# A nanobody against a carboxymuconolactone decarboxylase-like protein

The starting design was a nanobody that laid its CDR2 loop along the N-terminal segment of its target, a carboxymuconolactone decarboxylase-like domain-containing protein from Streptosporangiales, while CDR1 and CDR3 rested on nearby helices. Structures and outcomes alike were computed, with each effect judged by comparing predicted interfaces rather than by measurement.

Target sequence: METVDGFGITAERQFADLWSRSVLTVKERRLLLLGLLVGQGLHDMTEVQLDVALRAGELSEAELREVAVFLTHYAGWARGAQLNGQVESLIERVRRARSDRSGPGG

Starting nanobody: QVQLVESGGALVQPGGSLRLSCAASGFTSYIIALRWYRQAPGKEREWVAGMFVVIGLISYEDSVKGRFTISRDDARNTVYLQMNSLKPEDTAVYYCNVYSRGDYWGQGTQVTVSS

Numbering ran sequentially along each chain, not by an antibody scheme. The binder's G56 and I58 paired backbone to backbone with target E2 and V4, and its F52 lay among target F7, E12, F15 and A16. Salt bridges joined binder R35 to target E12 and binder K65 to target D5. Each step altered the binder and was compared with the reference, the best design up to then.

## The CDR2 strand and the helical face

Step 1 combined I to M at position 55 with Y to F at position 99. The I55 backbone had hydrogen-bonded to target Q49, while Y99 had touched target A16 and S20 and hydrogen-bonded to D17. Predicted affinity was far lower, and the variant could not be placed with confidence. Phenylalanine lacks the hydroxyl that probably served target D17, but neither change could be blamed individually.

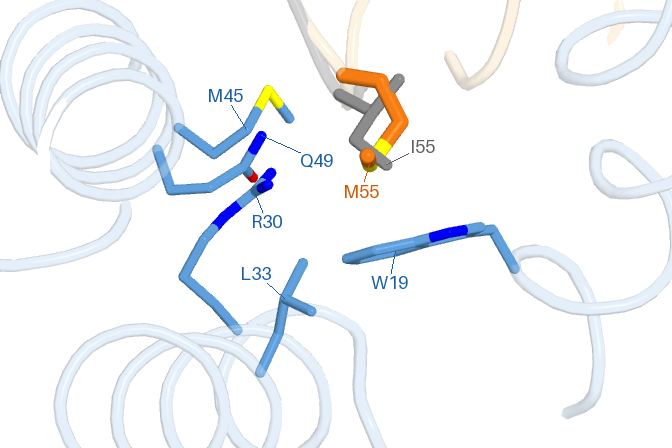
I to M at position 55 near target W19, L33 and Q49, with the old side chain gray, the new one orange and target residues blue. The close-ups each come from a single predicted structure, whose polar contacts are dashed; the text follows the consensus of the predictions, so the two can differ.

Step 2 changed S to T at position 59, where serine had hydrogen-bonded to the backbone of target F7. This was predicted to diminish binding sharply, and no reliable pose emerged. Threonine keeps the hydroxyl, so its extra methyl group may have crowded a close approach to the target's main chain.

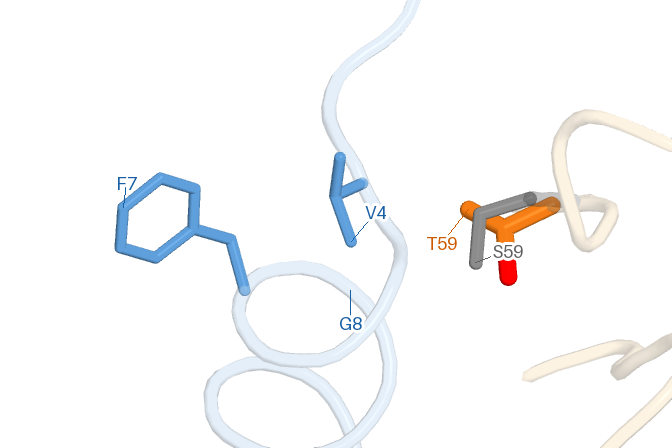
S to T at position 59, beside target V4, F7 and G8.

In step 3, Y to P at position 30 replaced a residue that lay against target V26 and hydrogen-bonded to target R30 and E58. Predicted affinity fell steeply, leaving the pose uncertain. Proline has neither the reach nor the hydroxyl for those partners, and it may also have bent CDR1.

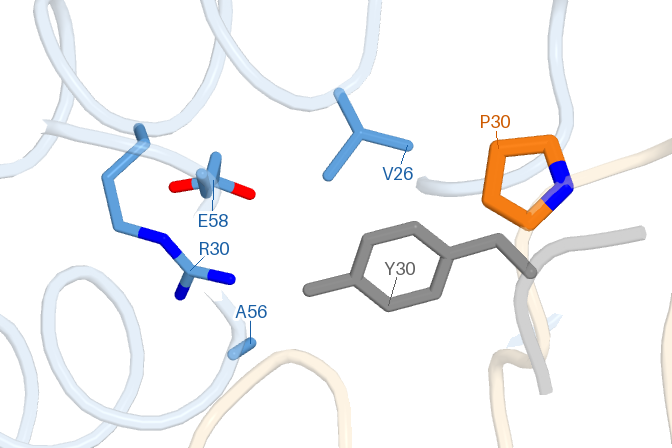
Y to P at position 30, with target V26, R30 and E58.

Step 4 made V to D at position 54. The valine had leaned on target W19, with its backbone hydrogen-bonded to target R30. Predicted affinity was much lower, with no dependable placement. Despite the nearby arginine, burying a carboxylate against tryptophan probably cost too much in lost hydration.

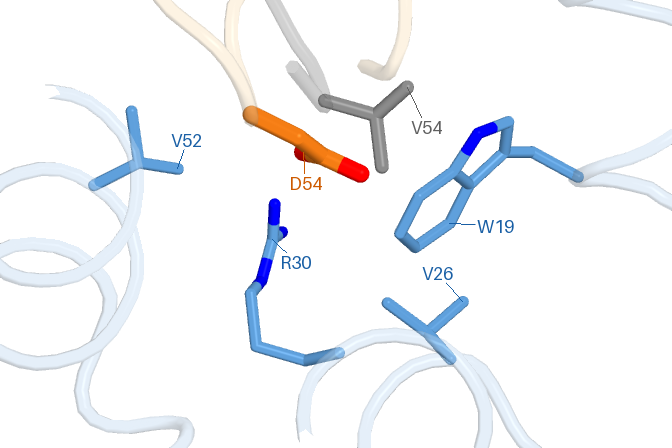
V to D at position 54, laid onto the earlier pose near target W19, V26 and R30.

Step 5 tried I to Q at position 55, the residue whose backbone bonded to target Q49. The change was predicted to diminish binding greatly, and the pose was unresolved. Glutamine could in principle have kept a backbone bond, so its polar amide was the likelier problem, in largely hydrophobic surroundings.

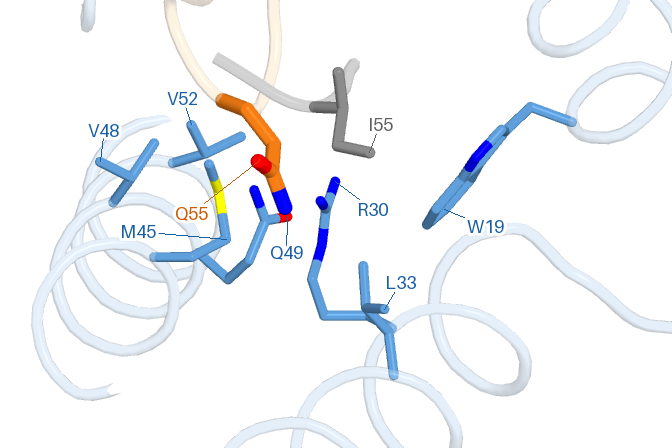
I to Q at position 55, laid onto the earlier pose among target W19, L33, M45 and Q49.

## The CDR1 edge and the flanking contacts

Step 6 paired Y to R at position 30 with L to V at position 34. Y30 had engaged target V26, R30 and E58, whereas L34 had no consistent partner on the target. Predicted affinity dropped a long way, and no trustworthy pose was found. An arginine might have suited target E58 but repelled target R30, and the smaller valine might have loosened the nanobody's own core.

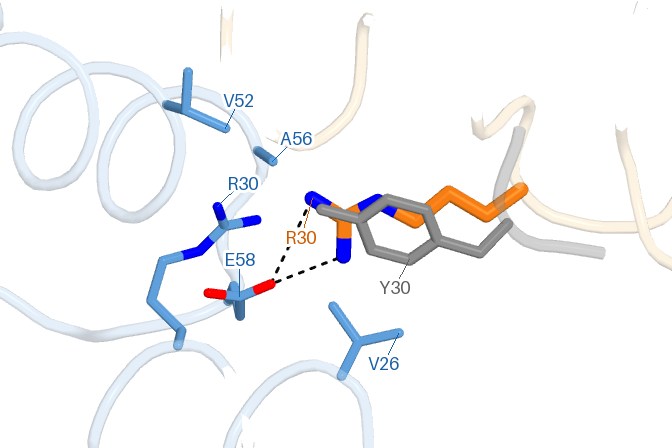
Y to R at position 30, near target V26, R30 and E58.

Step 7 joined L to V at position 34, away from the contact surface, to Y to F at position 99, which had met target A16, D17 and S20. The pair was predicted to diminish binding severely, with the placement in doubt. Loss of the bond to target D17 was again plausible, although phenylalanine was never tested alone.

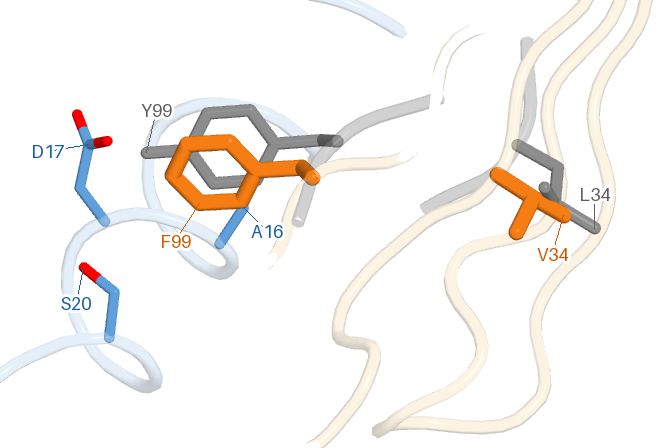
Y to F at position 99 and L to V at position 34, with target A16, D17 and S20.

In step 8, I to L at position 32 accompanied L to Y at position 57. I32 had rested on target A16 and S20, and L57 on target V4 and F7. Predicted affinity was far lower, and the complex took no definite arrangement. Either the shifted branch at 32 or the large ring at 57 could have spoiled a close fit.

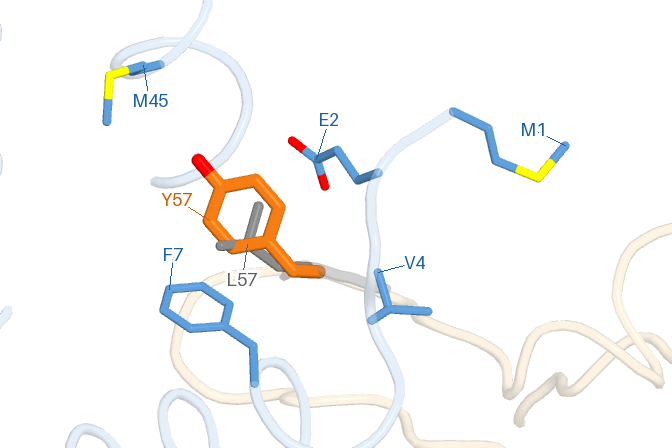
L to Y at position 57, near target V4, F7 and M45.

Step 9 made Y to L at position 30 and L to Y at position 57, replacing the partner of target V26, R30 and E58 and that of target V4 and F7. A large fall in predicted affinity followed, without a credible pose. Leucine could not supply tyrosine's side-chain hydrogen bonds, though the bulk added at 57 may equally have mattered.

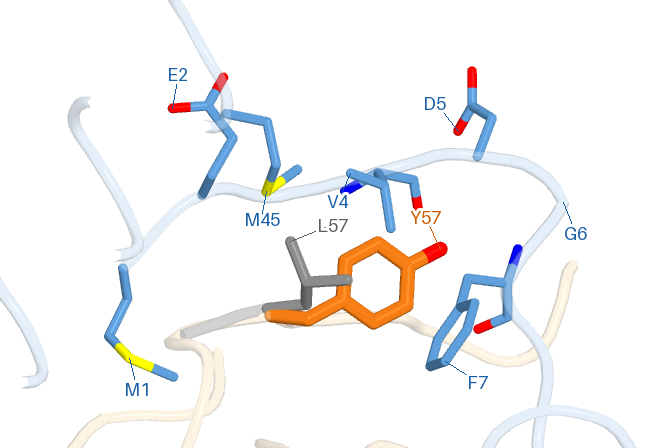
L to Y at position 57, laid onto the earlier pose beside target V4, F7 and M45.

Step 10 combined L to V at position 57, which had touched target V4 and F7, with Y to K at position 99, which had touched target A16, D17 and S20. Predicted affinity was lower, and the pose remained uncertain. Both replacements offered less surface for packing, which may have outweighed any attraction between lysine and target D17.

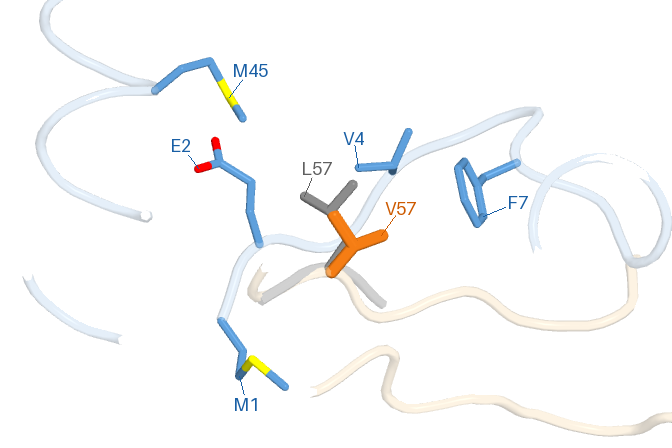
L to V at position 57, with target V4, F7 and M45.

Step 11 introduced L to H at position 57 and S to Y at position 59. The old residues had met target V4 and F7, the serine through a hydrogen bond. Together the changes were predicted to diminish binding strongly, and no convincing pose formed. Tyrosine may have been too large where even threonine had fared badly, and histidine brought polarity to a hydrophobic contact.

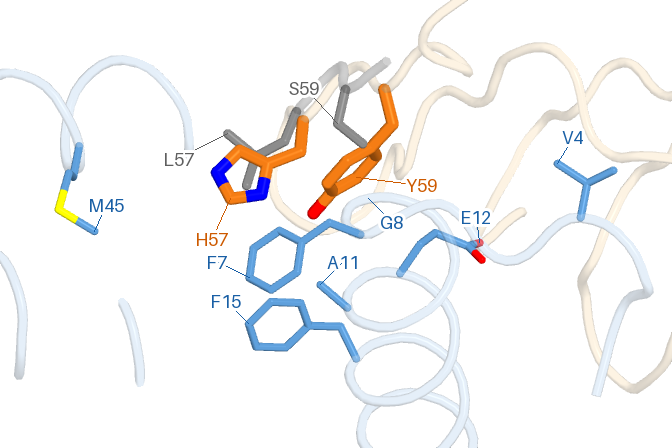
S to Y at position 59 and L to H at position 57, near target V4, F7, G8 and E12.

## CDR3 and the hydrophobic center

Step 12 changed R to G at position 101, a CDR3 residue with no lasting target contact. Predicted affinity was higher, and this variant became the reference. Glycine made no steady contact either, but binder D103 gained a salt bridge with target R13. Binder R35 also came close to R13, a like charge, and binder I32 lost target S20. The benefit was probably indirect: removing a positive charge or loosening the loop may have freed D103 to reach the target's arginine.

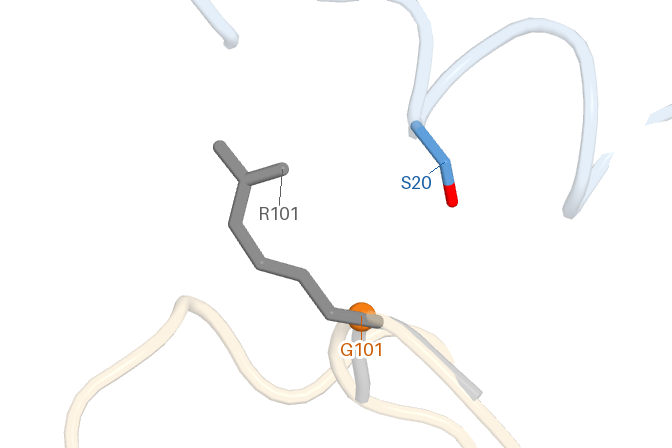
R to G at position 101, with target S20.

Step 13 made I to V at position 32 and I to L at position 55. In the new reference, I32 touched target A16 and W19, while I55 touched target L33 and bonded through its backbone to Q49. Predicted affinity was much lower. V32 retained only target A16, and L55 kept the backbone bond but traded target L33 for F15 and W19. Either the shorter reach at 32 or the redirected branch at 55 may have been responsible.

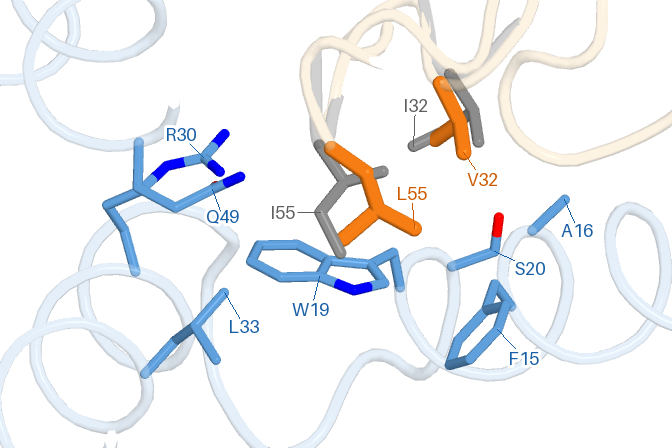
I to L at position 55 and I to V at position 32, among target F15, A16, W19, L33 and Q49.

Step 14 tested Y to K at position 99, where tyrosine lay on target A16 and hydrogen-bonded to D17. The change was predicted to diminish binding. Lysine kept target A16 and formed a salt bridge with D17, and binder S59 settled against target F7. However, binder R35 drew away from target I9 and R13, and binder F52 lost target E12. A flexible, probably exposed ion pair seemed a poor substitute for a rigid ring bearing a hydroxyl.

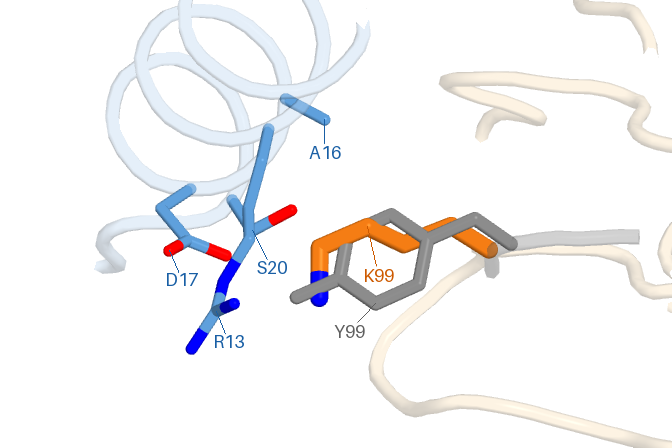
Y to K at position 99, facing target R13, A16, D17 and S20.

Step 15 paired F to L at position 52 with G to Y at position 56. F52 had spanned target F7, E12, F15 and A16, and G56 had bonded backbone to backbone with target E2. Predicted affinity fell far below that of the reference. L52 reached only target F15 and A16. Y56 found target V48 and V52 but lost the bond to E2, and binder M51 lost target M1. The new side-chain contacts apparently could not repay a thinner aromatic cluster and disturbed strand pairing.

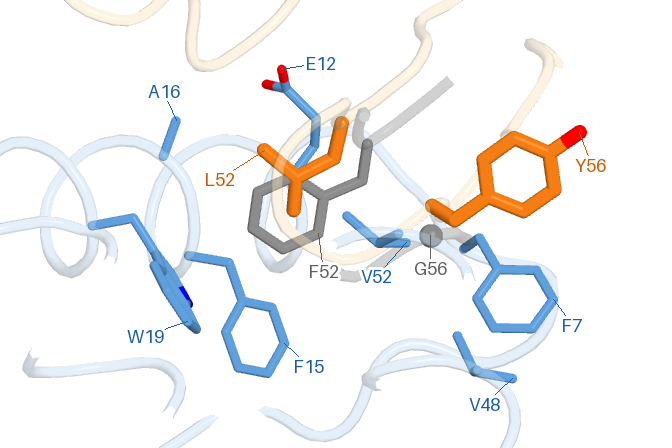
F to L at position 52 and G to Y at position 56, with target F7, F15, A16, V48 and V52.

Step 16 paired I to M at position 55 with G to S at position 102. I55 had touched target L33 and bonded to Q49, while G102 had no regular contact. The combination was predicted to boost binding and became the reference, retaining G101. M55 kept the backbone bond and nestled against target W19, L33 and Q49, whereas S102 made no steady contact. Binder F52 gained target W19 and binder I32 regained target S20, although binder Y30 lost its bond to target R30 and binder L57 left target F7.

Unbranched methionine may have filled the pocket better, but S102 could have contributed by shaping CDR3. Methionine had also appeared in step 1, alongside F99 and R101, so any benefit evidently depended on context.

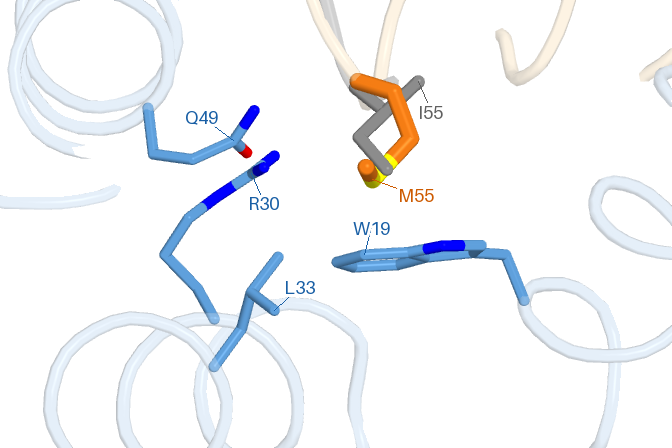
I to M at position 55, among target W19, R30, L33 and Q49.

## The rim around the target's first helix

Step 17 changed D to G at position 103, replacing the residue that formed a salt bridge with target R13. Predicted affinity was far lower, and the pose could no longer be trusted. This supported the reading of step 12, in which the ion pair helped hold the complex, though glycine may also have made CDR3 too mobile.

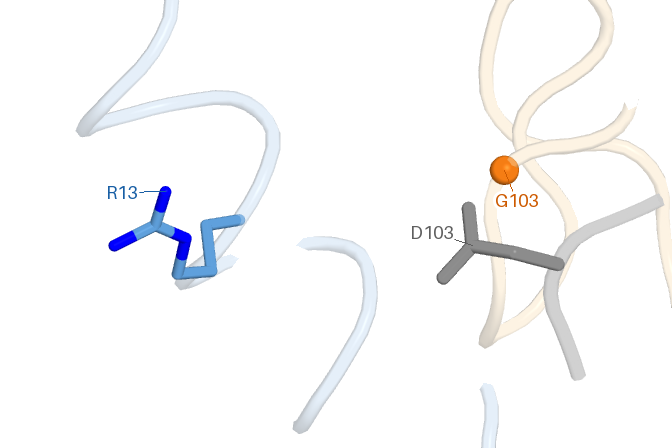
D to G at position 103, opposite target R13.

Step 18 made I to W at position 32 and S to W at position 59. I32 had fitted against target A16, W19 and S20, and S59 had bonded to the backbone of target F7. These changes were predicted to diminish binding heavily, leaving no well-defined pose. One or both sites probably lacked room for an indole ring.

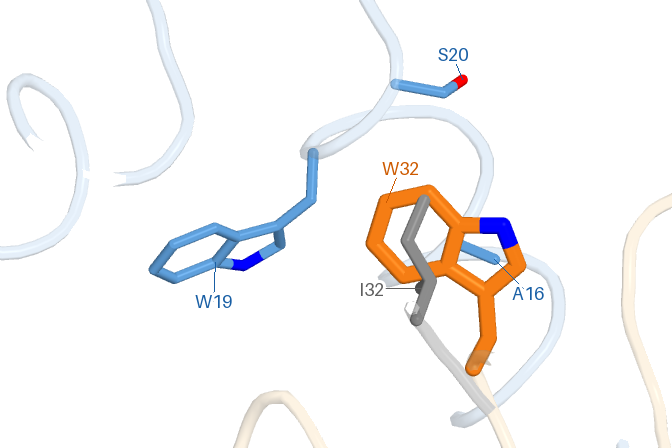
I to W at position 32, near target A16, W19 and S20.

Step 19 combined I to L at position 32 with Y to K at position 99. I32 had contacted target A16, W19 and S20, while Y99 lay on A16 and S20 and hydrogen-bonded to D17 and S20. Predicted affinity was much lower. L32 lost target A16, and K99 formed a salt bridge with target D17 but gave up S20. Binder Y30 recovered its bond to target R30, yet binder R35 and W47 lost target I9 and G8, respectively. Lysine had already been unfavorable alone, and leucine's different shape may have added to the cost.

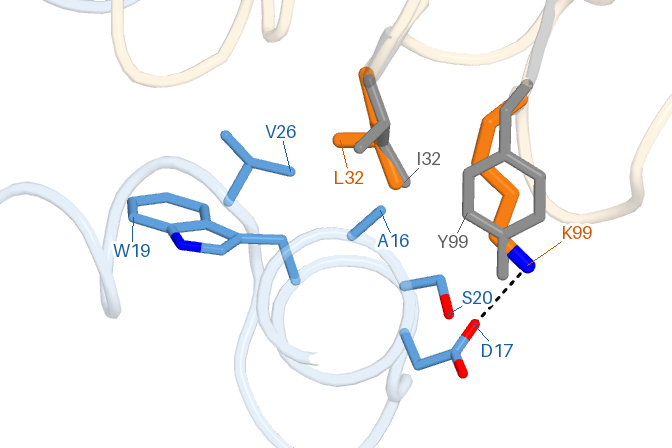
Y to K at position 99 and I to L at position 32, with target A16, D17, W19 and S20.

## The whole interface

The best design came from step 16 and carried I to M at position 55, R to G at position 101 and G to S at position 102. Its predicted affinity was far higher than that of the starting design, and its interface was modelled with moderate confidence.

Final nanobody: QVQLVESGGALVQPGGSLRLSCAASGFTSYIIALRWYRQAPGKEREWVAGMFVVMGLISYEDSVKGRFTISRDDARNTVYLQMNSLKPEDTAVYYCNVYSGSDYWGQGTQVTVSS

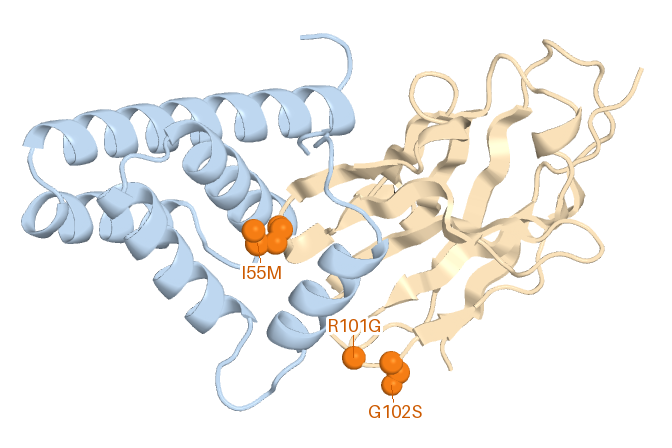
The final complex, with the target pale blue, the binder pale orange and the side chains that differ from the start as orange spheres.

The predictions favored a binder whose CDR2 paired with the target's N-terminal backbone through G56 and I58, with a small serine at 59. Around target F7, F15, W19 and L33 they favored closely fitted hydrophobic side chains: phenylalanine at 52, valine at 54, isoleucine at 32 and, alongside G101 and S102, methionine at 55. At the edges they favored tyrosine at 30 and 99, each supplying a ring and a hydroxyl, and aspartate at 103 to meet target R13, with glycine rather than arginine at 101.

Single changes argued against aspartate at 54, glutamine at 55, threonine at 59, proline at 30, lysine at 99 and the loss of the acid at 103. Large rings at 32, 56, 57 and 59 also appeared unfavorable, but they were tried only in pairs, often without a reliable pose, so the case for avoiding each was less certain.